Side-chain replacements in a minibinder against a Roadblock/LAMTOR2 protein

Our target is a Roadblock/LAMTOR2 domain-containing protein from Mucorales.

Here is the target sequence: MESNFNQVCSRLFYSGLLVAMVTDRDGVVILKSSVCDEAKEAMIEPTMPTKFTIANNQASKLGLEHNKSIISVYEQYQVIQLDQSPLIITVIANSKANTGLFMNLGNDLLKLTEPLVNALNE

And here is the starting minibinder: HSRPRLIYSFSFDLRMIQRSGSKIKIIFNYESSRPLSDEKLEEGAQMLAAWAAEEYPDTEFLSMTIIVTQSVRGEDSDESKVLKVKRFRPKQ

Modelled complex:
Amino acid sequence: MESNFNQVCSRLFYSGLLVAMVTDRDGVVILKSSVCDEAKEAMIEPTMPTKFTIANNQASKLGLEHNKSIISVYEQYQVIQLDQSPLIITVIANSKANTGLFMNLGNDLLKLTEPLVNALNE
Amino acid sequence: HSRPRLIYSFSFDLRMIQRSGSKIKIIFNYESSRPLSDEKLEEGAQMLAAWAAEEYPDTEFLSMTIIVTQSVRGEDSDESKVLKVKRFRPKQ
Repeated sequence: MESNFNQVCSRLFYSGLLVAMVTDRDGVVILKSSVCDEAKEAMIEPTMPTKFTIANNQASKLGLEHNKSIISVYEQYQVIQLDQSPLIITVIANSKANTGLFMNLGNDLLKLTEPLVNALNE
Repeated sequence: HSRPRLIYSFSFDLRMIQRSGSKIKIIFNYESSRPLSDEKLEEGAQMLAAWAAEEYPDTEFLSMTIIVTQSVRGEDSDESKVLKVKRFRPKQ
């Protein structure tokens, strides 16, 4: 699984991908791929997956059904987070890169990591 | 200086938002079993905007745009739509 994860992510480093990772709700990294070591260290923020979880919980309390993803676009970076409960997929890319490309990556990573989720639920 | 790594991590999350003149866009993509009413979507967007304002209290940004989109589970369609757009400025 780890090598397939890296292979899928590496196809997009040329297109602006900086970091892709799979974490639990507390931000513990399970799988990670990054364009370089600097991006790896700079993009590890323990509270980022926690903020996604909190935002999803707020939406659920309002009777909004399941929030599948959050896309946050900043000046230099965009962050795409997808829910794969109990896991969180986080993709960080250049803000000017094609957002749809990284949404497709996120969806591919959902499929790739589904066996891991099934194993955790057993 | 016990937490230099946390400072760098903040630059990723908070510094991007705290830069003066930054425009921030946050898109929430919901999946539902049926379309939600306009009233419920408006309530949800307002609550998410309030949450965002609390999470970024010290931010000097030009604007923050909250976009809520919805897809209906079971439909074989790309009919995800922007359902609500909220734009606001933080308190000075």

All the structures and binding changes we discuss are computed predictions, not laboratory measurements.

We begin with I17E, in the binder's first strand, where Ile17 rests against the target's Tyr74. In this mutant, predicted recognition of the target is essentially intact. The binder shifts, and the glutamate lies along target residues Tyr74 to Tyr77, hydrogen bonding to the backbone of Glu75 and Gln76. Perhaps the cost of taking a charge out of water offsets those bonds. We keep the starting design.

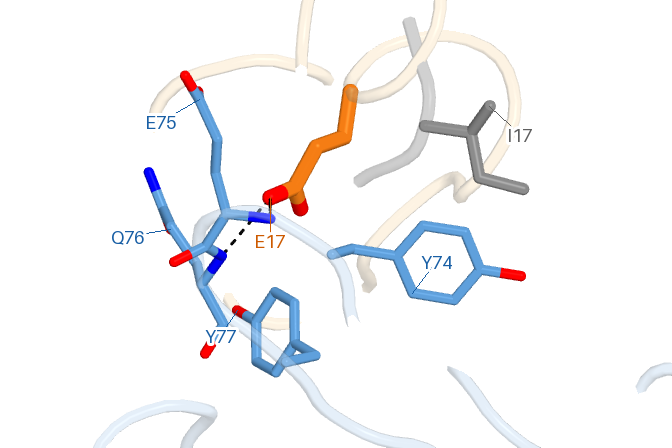
I17E near target Tyr74 to Tyr77, with the old binder laid onto the new pose, the old side chain gray, the new one orange and the target's residues blue. Only one of the repeated predictions is pictured each time, with dashes for its possible hydrogen bonds; the discussion ignores those that don't recur across predictions.

The next mutant pairs R5K with F28I. Binder Arg5, in the first strand, has no lasting target contact, while Phe28, in the second, leans on the target's Ile70. For this binder, predicted association is disfavored relative to the starting design. No reliable pose emerges, so we have no new contacts to read. Losing the aromatic ring is a plausible cause, but we cannot separate the replacements, and both are dropped.

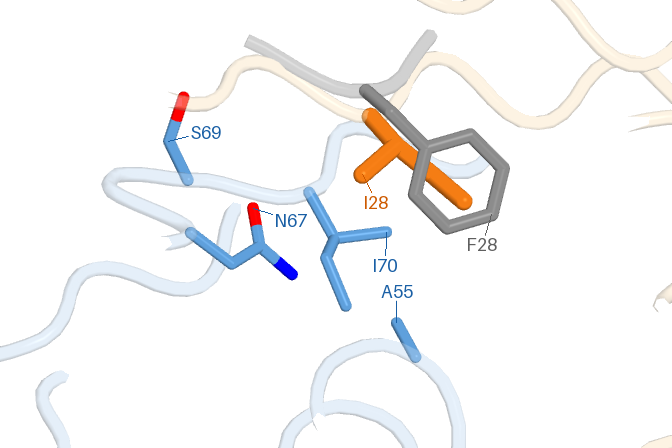
F28I with target Ala55, Asn67, Ser69 and Ile70.

Next door is I27L. Binder Ile27 meets the target's Ile71 through both backbone hydrogen bonding and side-chain packing. The prediction for I27L is impaired binding to the target. The binder can no longer be placed with confidence, so contacts offer no explanation. Isoleucine branches close to the backbone and generally suits strands better than leucine, which may matter here. Ile27 stays.

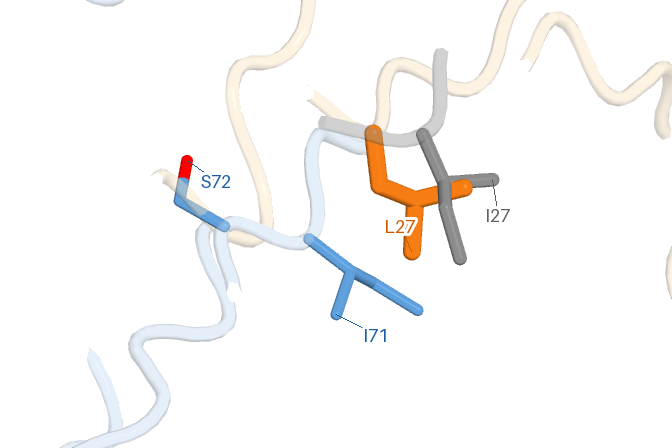
I27L laid onto the earlier design's pose, with target Ile71 and Ser72.

Now take N29Y, on the same strand. Binder Asn29 pairs with the backbone of the target's Lys68 and Ser69, and also hydrogen bonds with its Asn67 and Ser69. The predicted affinity roughly equals that of the starting design. In a shifted pose, tyrosine keeps the backbone pairing, loses the other bonds and reaches target Ile71, while binder Ile27 and Glu31 lose packing. Gains and losses may cancel, and we do not keep it.

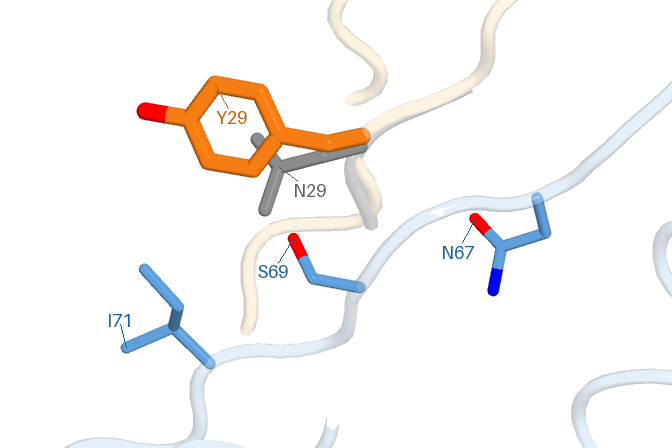
N29Y with target Asn67, Ser69 and Ile71.

R19K changes a binder loop residue that makes no consistent contact with the target. No real effect on affinity is expected. Lysine finds no steady partner either, and it preserves the charge, so the interface probably notices little. The starting design remains the best design so far.

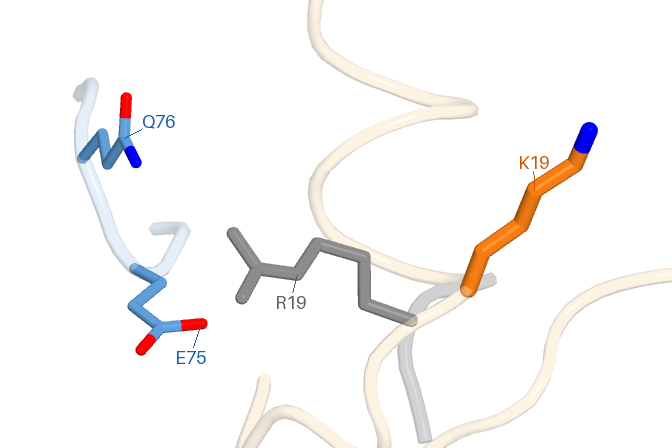
R19K with target Glu75 and Gln76.

Our next mutant combines G44P and I66K. Gly44, in the binder's first helix, only grazes the target's Leu62 and Leu64, and Ile66, in the binder's third strand, has no regular target contact. In this mutant, predicted recognition of the target is far better. The pose shifts, proline settles against both leucines, and binder Phe28 reaches target Ala55, while binder Lys66 makes no lasting contact. Proline's ring offers nonpolar surface that glycine lacks, a likely contribution, though neither replacement is tested alone. We carry both forward.

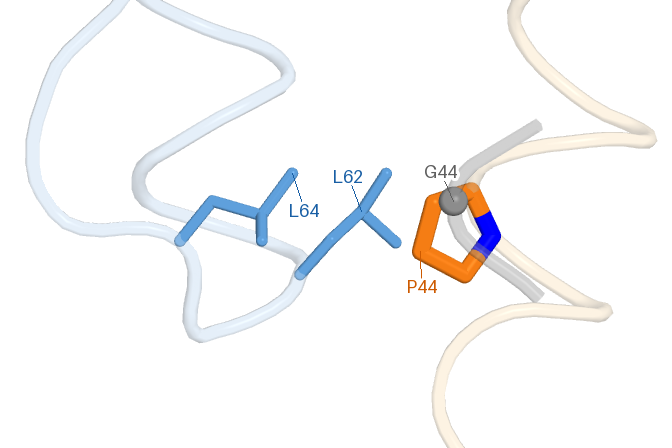
G44P with target Leu62 and Leu64.

On that background comes E31R. Glu31, in the binder's second strand, pairs with the backbone of the target's Glu65 and His66. For the binder carrying E31R, modelled association is on par with the best design so far. Arginine lies against target Lys68, and that backbone pairing disappears. Binder Phe12 gains contact with target Leu64, while binder Ile27 and Phe28 lose some packing. The trade appears even, so Glu31 stays.

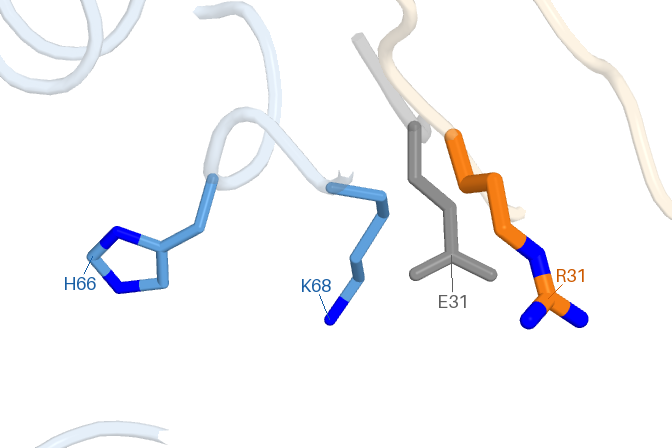
E31R with target His66 and Lys68.

Consider I26H, also in the second strand, where the isoleucine only brushes the target's Ile70, Ile71 and Ser72. The prediction for I26H is improved binding to the target. Histidine hydrogen bonds to target Ser72 and rests against Tyr74. Elsewhere, binder Ser32 engages target Glu65 and binder Phe12 reaches target Leu64, although binder Ile27 and Phe28 give up some packing. A polar ring seems well matched to a site offering a hydroxyl and an aromatic neighbor. We keep His26.

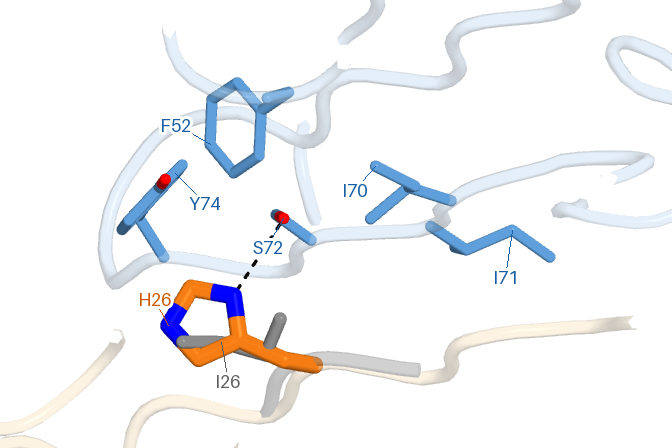
I26H with target Phe52, Ile70, Ile71, Ser72 and Tyr74.

Now F10E, I24F and W51S arrive together. Binder Phe10, in the first strand, touches target Leu64; binder Ile24, in the second, touches target Tyr74; and Trp51, in the binder's helix, covers target Phe52 and Ala55. The predicted affinity trails far behind that of the best design so far. The new phenylalanine still meets Tyr74, but the glutamate and serine hardly reach the target. Stripping large aromatic groups from nonpolar patches probably hurts, though we cannot apportion the loss. None is kept.

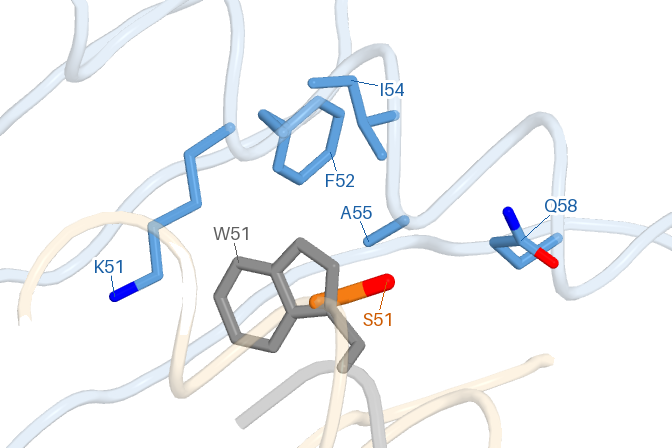
W51S with target Lys51, Phe52, Ile54, Ala55 and Gln58.

The next mutant carries Y30N and L36R. Tyr30, in the binder's second strand, hydrogen bonds to the target's Asn56 and nestles among its Ala59, Ser60, Leu64, His66 and Asn67. Leu36, in a binder loop, skims target Leu62 to Leu64. The expected effect on affinity is strongly detrimental. Asparagine bonds to the backbone of target His66 but no longer reaches Asn56, Ala59 or Ser60, and arginine bonds to the backbone of target Gly63. These bonds may be poor compensation for the lost ring, though either replacement could contribute. We drop both.

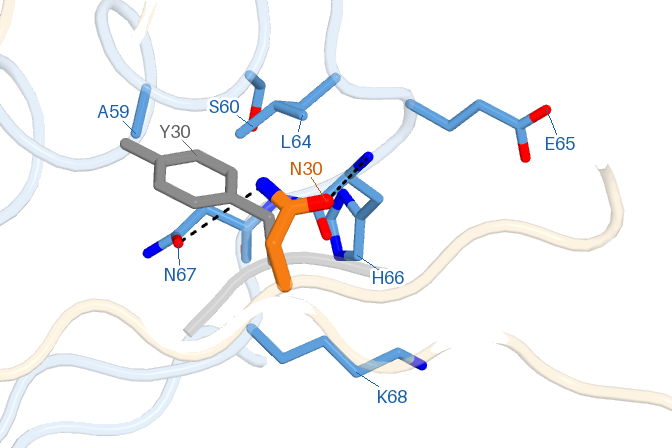
Y30N with target Ala59, Ser60, Leu64, His66 and Asn67.

Then we have I27V with Y30R. Binder Ile27 pairs with the backbone of target Ile71, and binder Tyr30 occupies the niche just described. In this mutant, computed recognition of the target is far poorer. Valine preserves the pairing. Arginine touches target Ala59 and Leu64 and bonds to Asn67, but misses Asn56, Ser60 and His66, and binder Ser32 and Ser33 lose bonds to target Glu65. A flexible, charged chain may fill the niche badly, although valine's share is unknown. Neither goes forward.

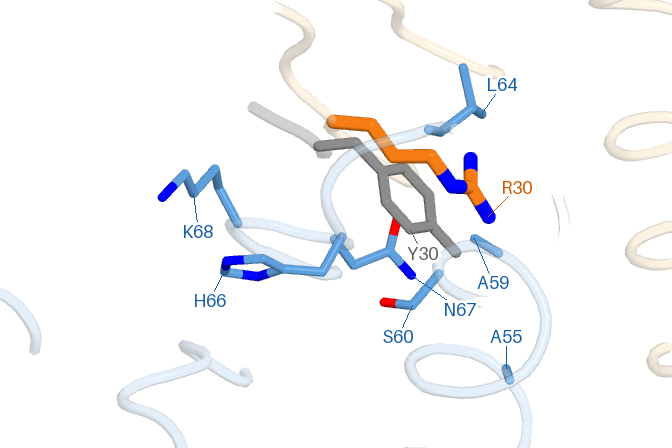
Y30R with target Ala59, Ser60, Leu64, His66 and Asn67.

What about Y30F with F61Q? The first removes the hydroxyl from binder Tyr30, the partner of target Asn56, and the second changes a third-strand residue with no stable target contact. For this binder, predicted association is disfavored relative to the best design so far. Phenylalanine retains much of the packing but loses target Asn56 and Ser60, and the glutamine finds no partner. That suggests the hydroxyl matters, though F61Q could act through the binder's fold. We keep neither.

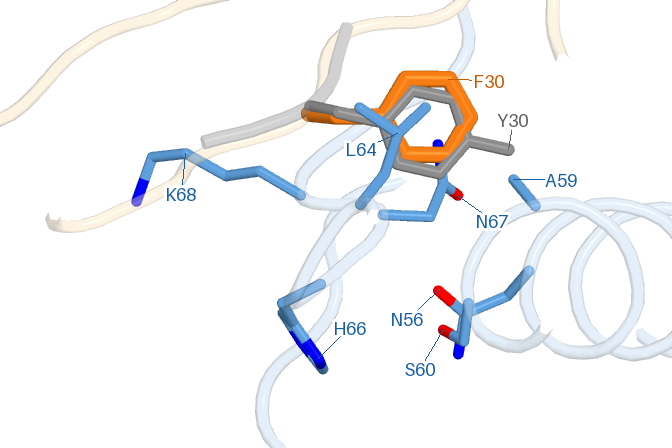
Y30F with target Asn56, Ala59, Ser60, Leu64 and Asn67.

K25R and S32I sit toward opposite ends of the second strand. Binder Lys25 pairs with and lies against target Val73, while binder Ser32 hydrogen bonds to target Glu65. The prediction for this pair is impaired binding. Arginine keeps only the backbone pairing, and isoleucine touches target Leu64 and Glu65 without the hydrogen bond. Target Lys68 gains a salt bridge to binder Glu31, but also has the like-charged binder Arg73 nearby. The lost bond and thinner packing elsewhere may outweigh the gains. Both are set aside.

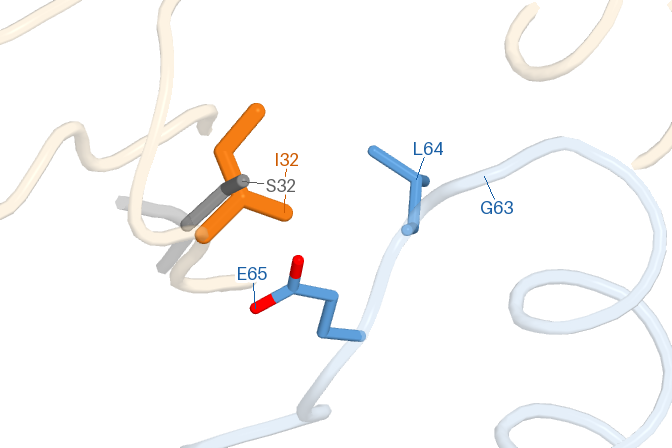
S32I with target Gly63, Leu64 and Glu65.

We move to Y56R, in a binder loop, where the tyrosine touches and hydrogen bonds to the target's Tyr74. The predicted affinity conferred by Y56R exceeds that of the best design so far. Arginine still lies against target Tyr74 and bonds to Tyr77, while binder Glu55 now touches and bonds to Tyr74. This polar network apparently outweighs having the target's positive Lys51 nearby. We carry Arg56 forward.

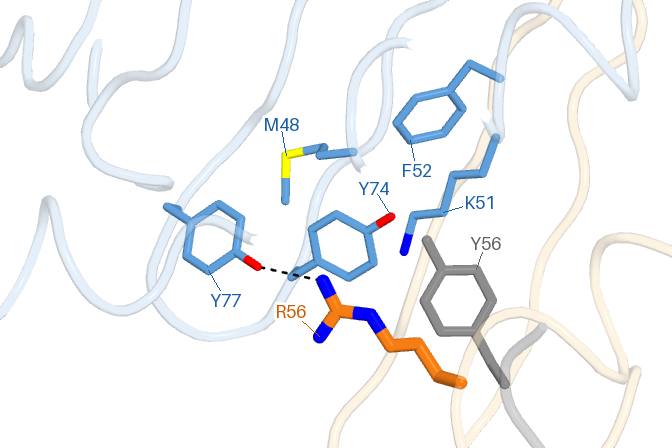
Y56R with target Lys51, Tyr74 and Tyr77.

The next mutant combines N29L, L48F and the reversal R56Y. Binder Asn29 hydrogen bonds along target Asn67 to Ser69, Leu48 in the binder's helix scarcely reaches target Ala55 and Ala59, and binder Arg56 has the contacts we just heard about. The expected effect on affinity is beneficial. Leucine keeps the strand pairing and rests on target Ser69, phenylalanine fits against target Ala59 and Leu64, and tyrosine touches target Tyr74. Since arginine was preferred at position 56 when tested alone, the added packing at 29, 48 or both probably supplies the gain. All three go forward.

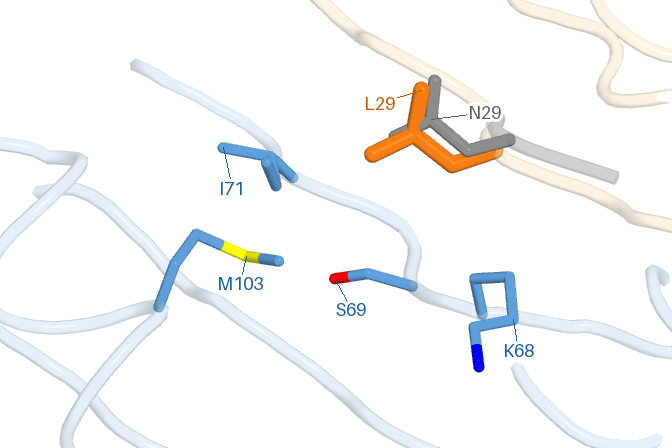
N29L with target Lys68, Ser69, Ile71 and Met103.

Now we take Y30R by itself. At this stage binder Tyr30 hydrogen bonds to the target's Asn56 and Asn67 and sits among its Ala59, Leu64 and His66. In the Y30R mutant, predicted recognition of the target is far poorer. Arginine bonds to target Asn56 and the Ser69 backbone and touches Leu64 and Lys68, but leaves Ala59, His66 and Asn67. Binder Phe48 also loses target Leu64. Hydrogen bonding apparently cannot substitute for the ring's fit, and Tyr30 stays.

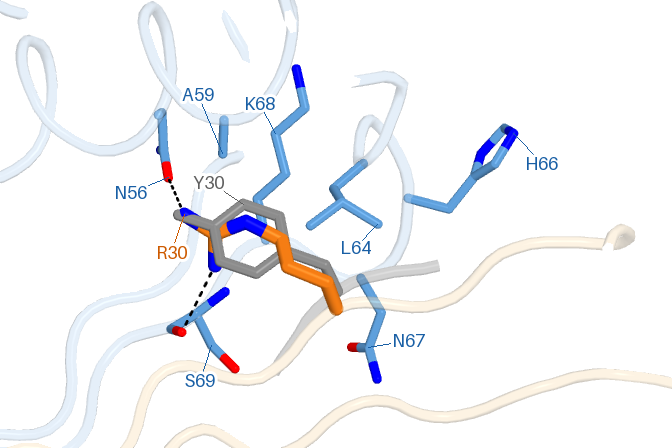
Y30R with target Asn56, Ala59, Leu64, Lys68 and Ser69.

Back in the first strand is F10L, where binder Phe10 leans on target Leu64. For the binder carrying F10L, modelled association is strongly disfavored relative to the best design so far. Leucine still touches Leu64, so the local contact alone does not explain it. However, binder Pro44 loses that same residue, and binder Tyr30 and Glu31 lose bonds to target Asn56 and Glu65, respectively. The larger ring may brace its neighbors. We retain Phe10.

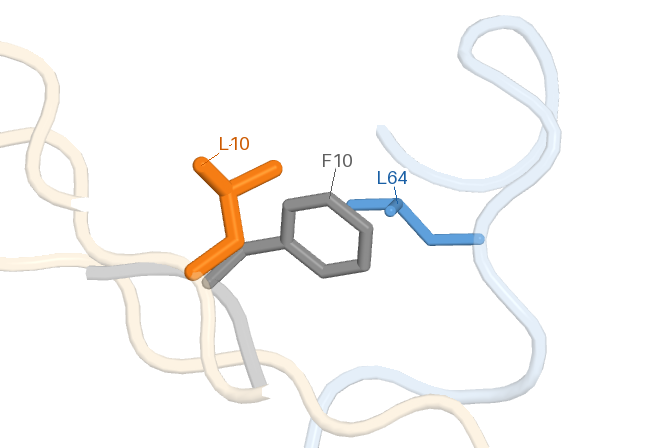
F10L with target Leu64.

Another mutant joins Y30R to K66I. Binder Tyr30 is bonded to target Asn56 and Asn67 in its niche, while binder Lys66 has no steady partner on the target. The prediction for this pair is greatly impaired binding. Arginine touches only target Leu64 and Lys68, without hydrogen bonds, and the restored isoleucine makes no lasting contact. Y30R alone also produces a large predicted loss, so we learn little about position 66. Both are dropped.

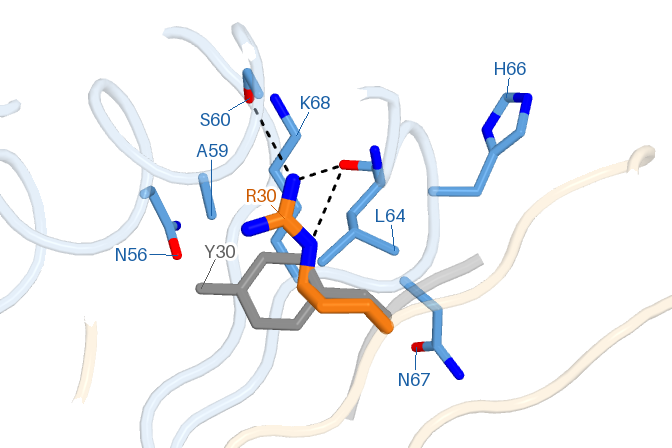
Y30R with target Asn56, Ala59, Leu64, Asn67 and Lys68.

I24V shortens a side chain in the binder's second strand that rests on the target's Tyr74. The predicted affinity conferred by I24V about equals that of the best design so far. Valine keeps the same contact, suggesting that the extra carbon adds little. Ile24 stays.

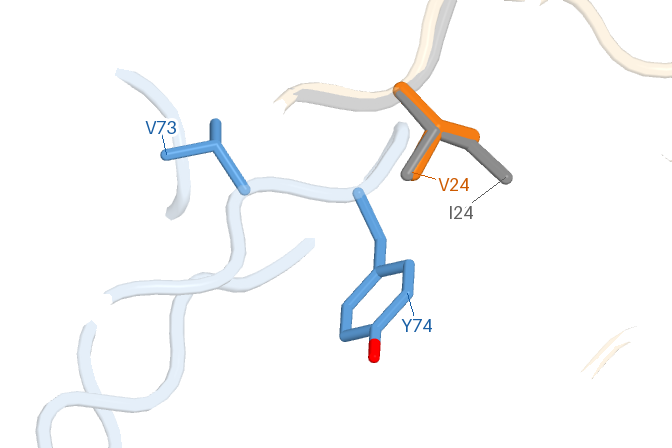
I24V with target Val73 and Tyr74.

The best design overall therefore carries I26H, N29L, G44P, L48F and I66K, with position 56 back at tyrosine. Its interface is modelled with confidence, and it is predicted to bind far better than the starting design.

Here is its sequence: HSRPRLIYSFSFDLRMIQRSGSKIKHIFLYESSRPLSDEKLEEPAQMFAAWAAEEYPDTEFLSMTKIVTQSVRGEDSDESKVLKVKRFRPKQ

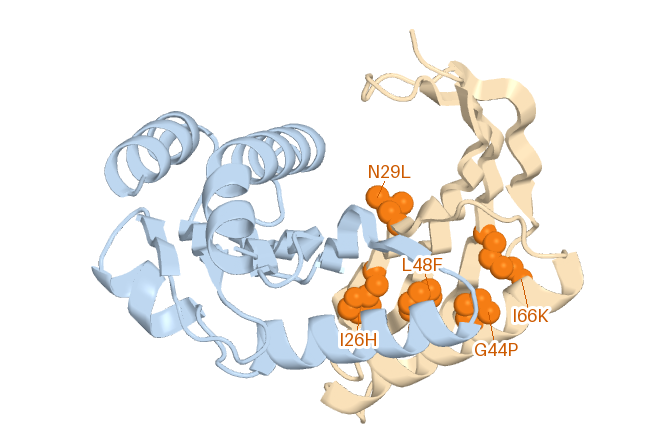
The whole final complex, with the target pale blue, the binder pale orange and the side chains that differ from the start as orange spheres.

So what does this target want from a binder? The predictions favor a strand whose backbone, at binder positions 25, 27, 29 and 31, pairs with the target's edge from Glu65 to Val73. On that strand they favor tyrosine at 30, with a ring to fill the niche by target Ala59 and Leu64 and a hydroxyl for hydrogen bonding. They also favor histidine at 26, against target Ser72 and Tyr74, and possibly a small hydrogen-bonding side chain at 32, facing target Glu65.

Around the target's Ala59, Leu62 and Leu64, the predictions favor nonpolar cover. The evidence is direct for binder Phe10, while support for binder Pro44 and Phe48, and for Trp51 farther along the binder's helix, comes from combined replacements. Binder positions 17, 19, 24, 29 and 31 appear more tolerant, and arginine at 56 helps in the one setting where it is tested alone.

What the predictions disfavor is arginine at binder position 30, leucine at 10 or 27 and, less certainly, smaller side chains at 28, 30 and 51. Extra hydrogen bonds alone are no guarantee of a predicted gain: the favored designs add contacts while keeping the strand pairing and the aromatic packing in place.